Nanobody designs against a Salix nucleolar histone methyltransferase-related protein

The target is a nucleolar histone methyltransferase-related protein from Salix, possibly a single domain of it: MHPHGPRSTGRRRKRLTRMDAAVDAMRSYGFSDGLTVSTVKGLLNVYGEEGWPFIEESSYKVLLEAILEDLEKEEQEKVNIF

The starting nanobody, numbered sequentially along its chain, is: QVQLQESGGGLVQAGGSLRLSCAVSGSSFTILVSDWYRQAPGKQRELVASLNIAGDTDYADSVKGRFTITRDNAKNTVYLQMNSLKPEDTAVYYCHAILYLSDASDAPYDYWGQGTQVTVSS

Every structure and binding outcome here comes from computation rather than experiment.

The first design makes the change D106G in CDR3 of the starting nanobody, which serves as the parent. D106 only grazes target K61. Predicted affinity is essentially unchanged, and the parent stays. G106 has no consistent contact with the target, so the aspartate seems to contribute little in this setting.

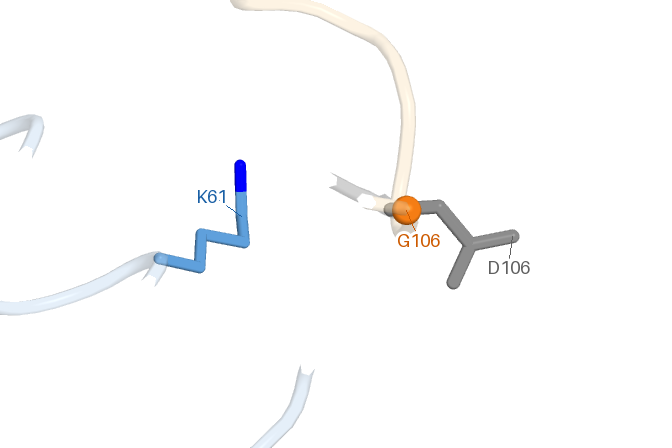
D106G near target K61, with the old side chain in gray, the new one in orange and target residues in blue. In every panel, a dashed line is a polar contact in that particular model; the text counts only contacts that most of the models share.

Next is L32Y/A104Q. In CDR1, L32 lies against target Y29, F31 and L64, and in CDR3 the backbone of A104 hydrogen-bonds to target K61. Computed binding goes down sharply, and both changes are dropped. The complex cannot be modelled reliably. Tyrosine may fit poorly in the hydrophobic spot that leucine fills, but this design cannot separate the two changes.

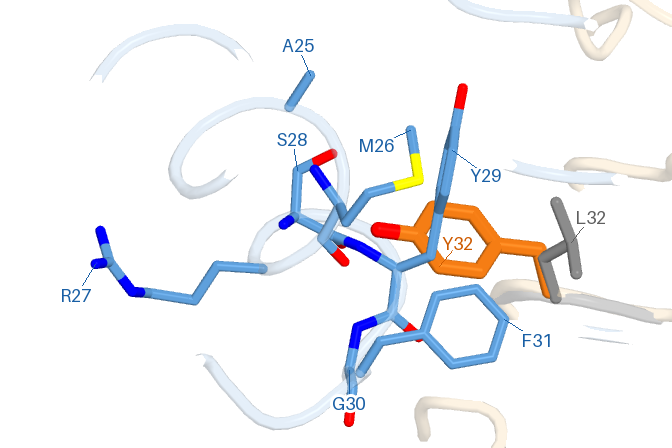
L32Y, laid onto the parent's pose, beside target residues A25 through F31.

V33A shortens a CDR1 side chain that rests on target Y29. The modelled interaction gets much weaker, with no dependable placement of the nanobody. The branched valine probably covers part of the tyrosine ring that alanine cannot reach. V33 stays.

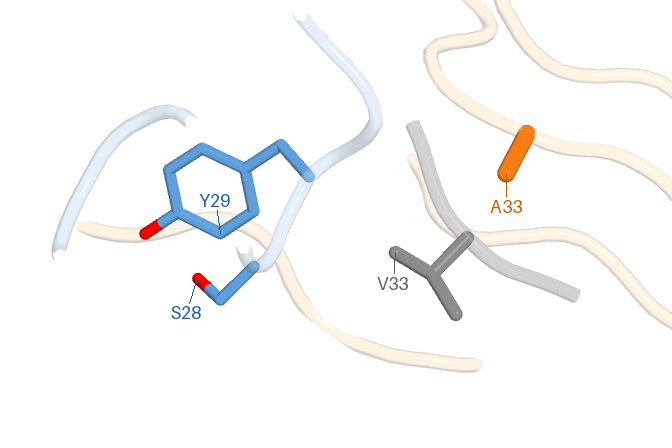
V33A beside target S28 and Y29.

Y100V replaces a CDR3 tyrosine that lies along target helix residues L64, E65 and L68 and hydrogen-bonds to E65. Predicted affinity decreases, so the change is set aside. The binding geometry becomes uncertain. Valine is hydrophobic, but likely too short to span the stretch of helix that the ring covers.

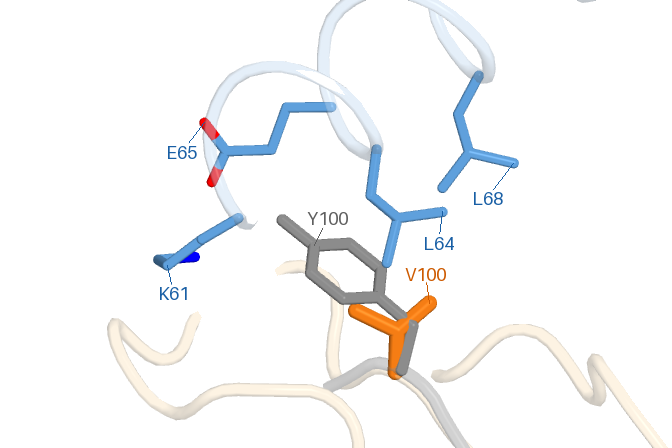
Y100V, laid onto the parent's pose, with target K61, L64, E65 and L68.

L32V/P108I alters a shared patch: CDR1 L32 contacts target Y29, F31 and L64, while CDR3 P108 contacts target Y29 and L64. There is a large decrease in predicted affinity, and the parent is retained. No trustworthy pose emerges. Both replacements are nonpolar, which suggests that shape matters here as well as hydrophobicity, though either change could be responsible.

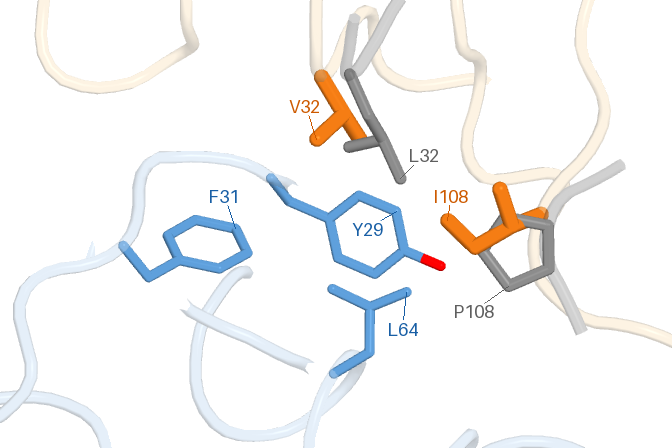
L32V/P108I with target Y29, F31 and L64.

A107G removes a methyl group from a CDR3 residue that brushes the target loop at S58 and S59. Computed binding goes up, and this design becomes the parent. G107 forms a backbone-to-backbone hydrogen bond with target S58, and the nanobody's D106 now rests against that serine too. With no side chain and more backbone freedom, glycine plausibly lets the two loops draw closer.

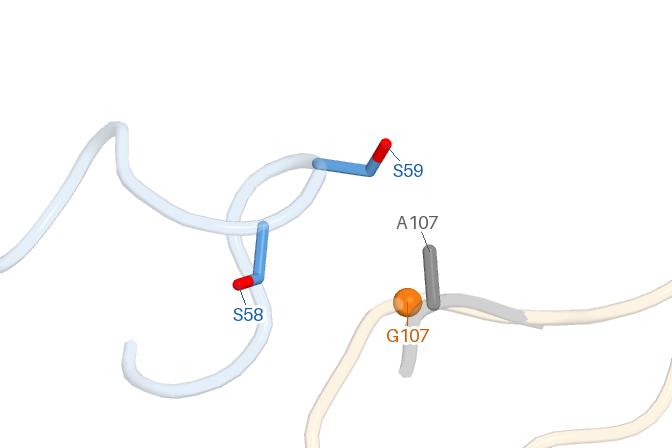
A107G beside target S58 and S59.

On this parent, D106E lengthens the acidic side chain that sits against target S58. The modelled interaction gets stronger, so D106E is carried forward with A107G. E106 contacts the same serine, and the contacts offer no clear explanation for the gain. The extra methylene may simply allow a more comfortable fit.

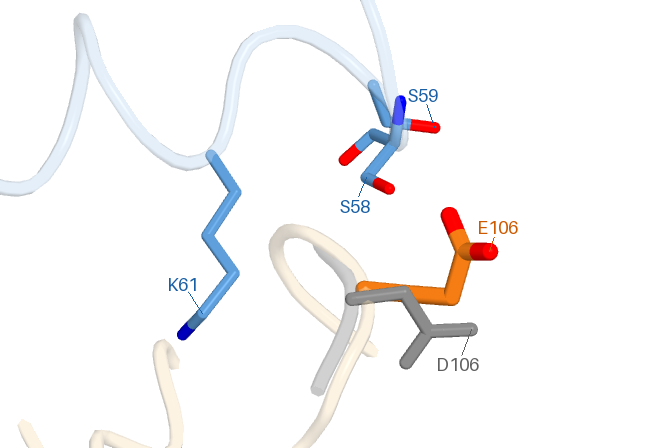
D106E with target S58, S59 and K61, the old binder laid onto the new pose.

N52K puts a long, charged side chain into CDR2, where N52 touches target Y29 and G30. Predicted affinity decreases steeply, and the change is discarded. K52 keeps contact only with G30. Its neighbour I53 loses both its backbone hydrogen bond to target Y29 and its contact with target G30. The larger residue probably pushes CDR2 out of its close fit.

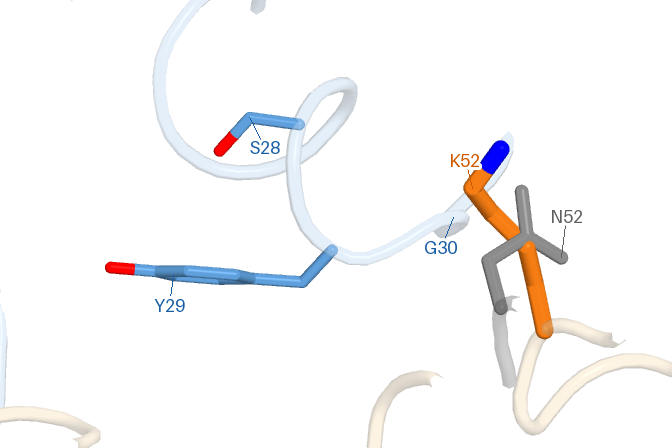
N52K beside target S28, Y29 and G30.

Y100G removes the tyrosine side chain, which in the current parent hydrogen-bonds to target K61 and E65 and lies on target L64, E65 and L68. Computed binding goes far down, and the nanobody has no reliable pose. Together with the milder loss for valine, this suggests that the helix needs a large side chain across it. Glycine may also loosen CDR3. The parent is unchanged.

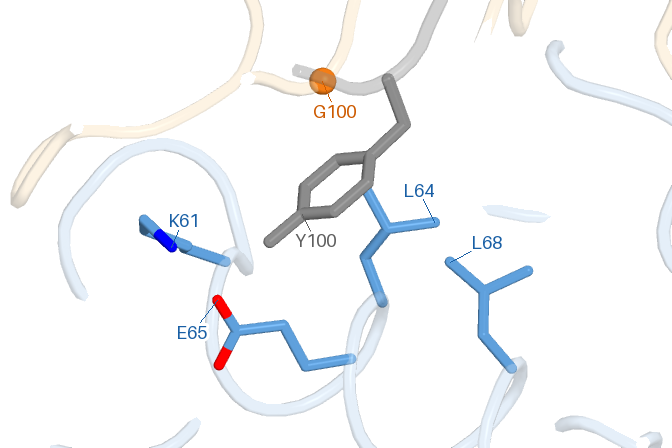
Y100G with target K61, L64, E65 and L68.

A54S adds a hydroxyl to a CDR2 residue in marginal contact with target G30. The modelled interaction holds about level, and the change is not kept. S54 does hydrogen-bond to the backbone of target G30, but such a bond may do little more than replace one with water.

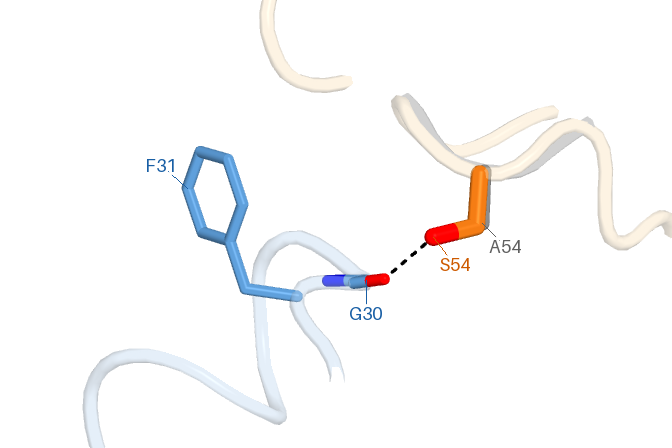
A54S beside target G30 and F31.

A104Q now comes alone, at the CDR3 position whose backbone hydrogen-bonds to target K61. Predicted affinity decreases, and A104 stays. Q104 preserves that bond, and the backbone of nanobody L101 gains one to K61. However, Y100 loses its hydrogen bond to target K61, S105 loses its backbone bond to target S58, and E106 leaves S58. The larger side chain appears to rearrange CDR3 at the expense of its hold on the target loop.

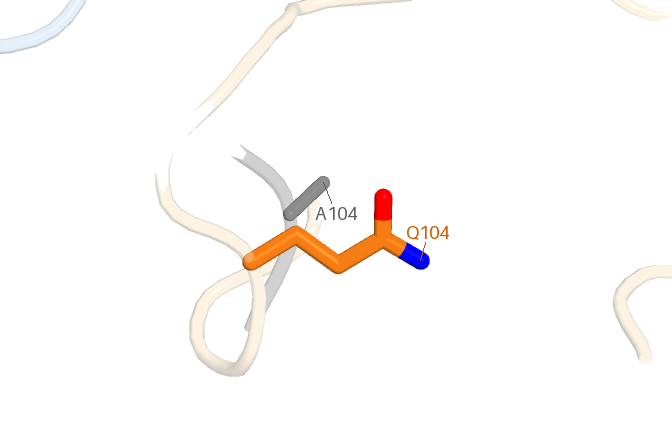
A104Q, with no target residue close enough to be drawn.

N52F places an aromatic ring where the CDR2 asparagine meets target Y29 and G30. The modelled interaction gets weaker, and the parent stands. F52 touches only G30, and I53 again loses its backbone bond to target Y29 and its contact with target G30. The nanobody seems to shift: L32 trades target F31 for L68, and I53 reaches target L71. Since lysine and phenylalanine break the same contacts, size is the likely problem at position 52.

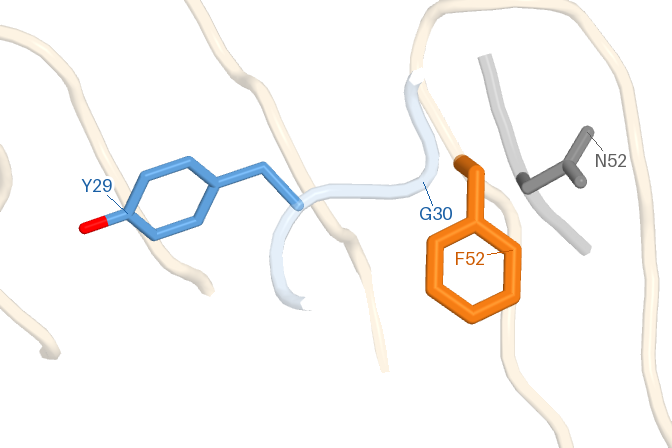
N52F beside target Y29 and G30.

I53S/E106Q changes both CDR2 and CDR3. I53 bonds backbone to backbone with target Y29 and nestles against target G30 and F31, while E106 rests on target S58. Computed binding goes down heavily, and neither change is kept. S53 retains the backbone bond and adds a hydrogen bond to the Y29 backbone, but loses the packing against G30 and F31, although nanobody A54 now settles against G30. Q106 only skims target S58 and K61. Lost hydrophobic contact at 53 is a plausible cause, but the lost charge or contact at 106 could also matter.

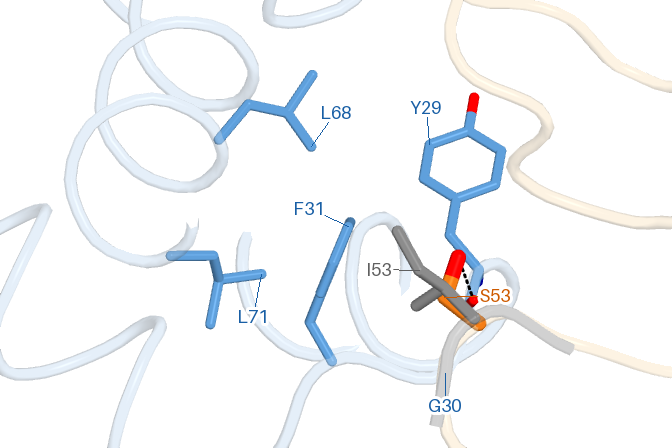
I53S with target Y29, G30, F31, L68 and L71.

P108L replaces the CDR3 proline that sits against target Y29 and L64. The modelled interaction gets far weaker, and the pose is left in doubt. Proline probably supplies both a compact nonpolar surface and a backbone restraint that shapes CDR3, a combination leucine cannot offer. P108 stays.

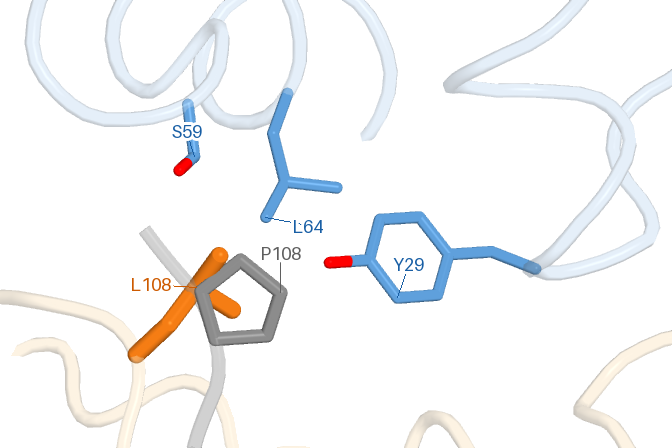
P108L with target Y29, S59 and L64.

A54G/Y100F trims a residue in each of CDR2 and CDR3. A54 lightly touches target G30, and Y100 covers target L64, E65 and L68 while hydrogen-bonding to K61 and E65. Predicted affinity increases, and both changes join the parent. G54 makes a backbone-to-backbone hydrogen bond with target G30. F100 gives up the tyrosine's hydrogen bonds but lies against target K61, L64, E65 and L68. The ring thus seems more important than the hydroxyl, and glycine may let CDR2 approach more closely. The gain cannot be assigned to either change alone.

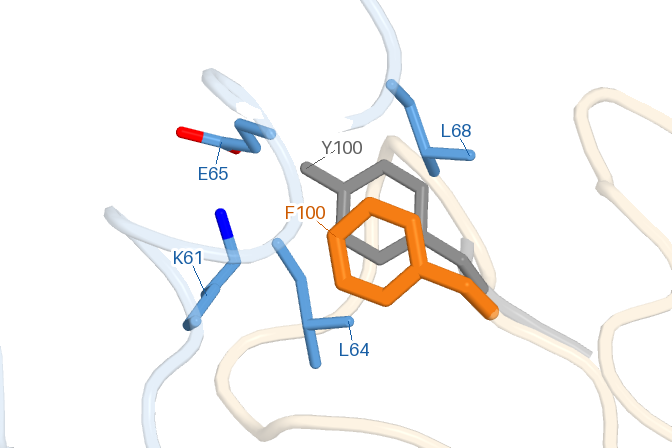
Y100F with target K61, L64, E65 and L68.

A104G/G107A moves a glycine within CDR3. In the new parent A104 is only just in contact with target K61, and G107 makes its backbone bond with target S58. Computed binding goes down by a wide margin, so the pair is dropped. G104 gains a backbone hydrogen bond to K61, but A107 loses the S58 bond and merely brushes target S58 and S59. Elsewhere, L32 gains target L64, I53 trades packing with target G30 for Y29, and I98 leaves target Y29. The lost S58 bond is a likely contributor, though the changes are not separated here.

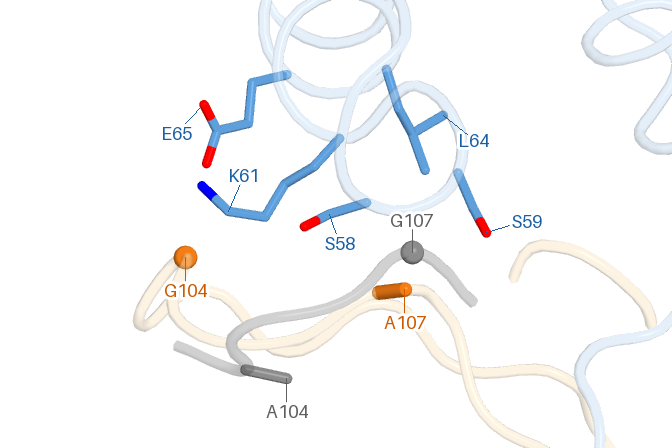
A104G/G107A with target S58, S59, K61, L64 and E65.

G107A by itself returns a methyl group to the residue whose backbone bonds with target S58. Predicted affinity decreases greatly, and G107 stays. Again the bond disappears, leaving only faint contact with target S58 and S59. This change is enough to cause a large loss without A104G, which supports the idea that this close approach needs glycine.

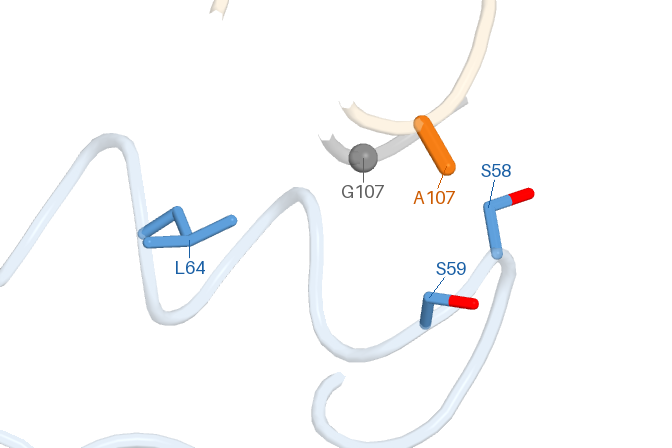
G107A with target S58, S59 and L64.

A104Y/P108H brings rings of a different kind into CDR3, where A104 grazes target K61 and P108 rests on target Y29 and L64. The modelled interaction gets much weaker, and the parent is retained. Y104 makes a backbone hydrogen bond to K61, while H108 keeps L64 but loses Y29. L32 moves from target F31 to L64, and N52 and I53 lose target G30 while making new contacts with Y29. This shift fits a need for proline at 108, although bulk at 104 may share the blame.

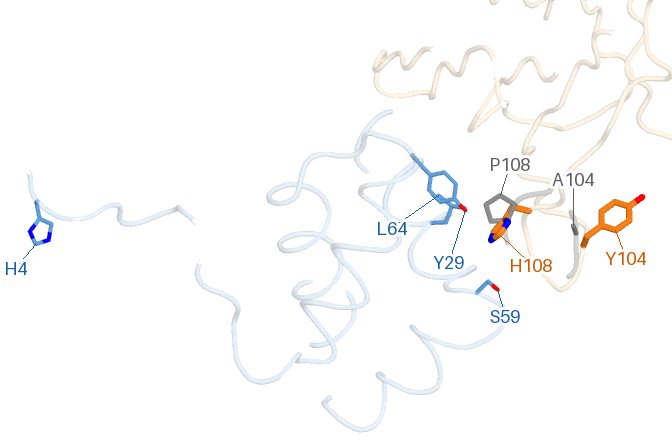
A104Y/P108H with target H4, Y29, S59 and L64.

The best design overall carries A54G/Y100F/D106E/A107G. Its predicted affinity is far higher than that of the starting nanobody, and its modelled interface is moderately confident.

Its sequence is: QVQLQESGGGLVQAGGSLRLSCAVSGSSFTILVSDWYRQAPGKQRELVASLNIGGDTDYADSVKGRFTITRDNAKNTVYLQMNSLKPEDTAVYYCHAILFLSDASEGPYDYWGQGTQVTVSS

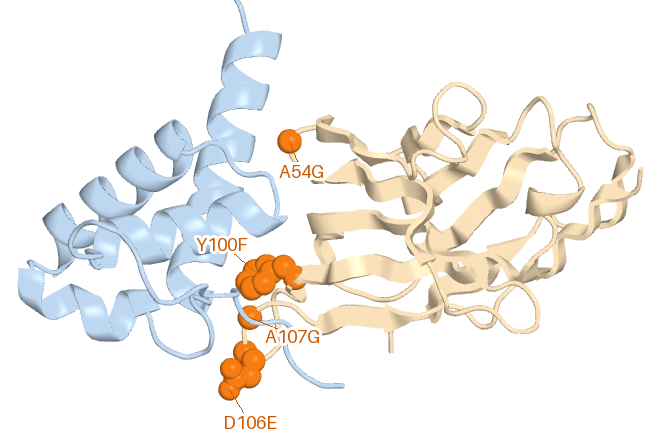
The whole final complex, with the target in pale blue, the nanobody in pale orange and side chains that differ from the start as orange spheres.

The predictions favor a binder that surrounds target Y29 with snug, mostly nonpolar side chains, here L32, V33, I53, I98 and P108, with L32 and I53 also reaching target F31. Valine at 33 and proline at 108 have direct support from single changes, whereas 32 and 53 were changed only in pairs and 98 was not varied. Along the target's Y29 to F31 stretch, they favor a compact N52 and backbone hydrogen bonds from I53 and G54. The target helix at K61, L64, E65 and L68 is best covered by an aromatic ring at 100, which needs no hydroxyl, with nanobody T30 also contacting L68. At target S58, glycine at 107 permits a backbone hydrogen bond, and glutamate is preferred to aspartate at 106.

The predictions argue against shrinking 33 or 100, enlarging 52 or 104, replacing P108, or adding even a methyl group at 107. They also give little reward for an extra hydrogen bond unless the surrounding packing and backbone fit are preserved.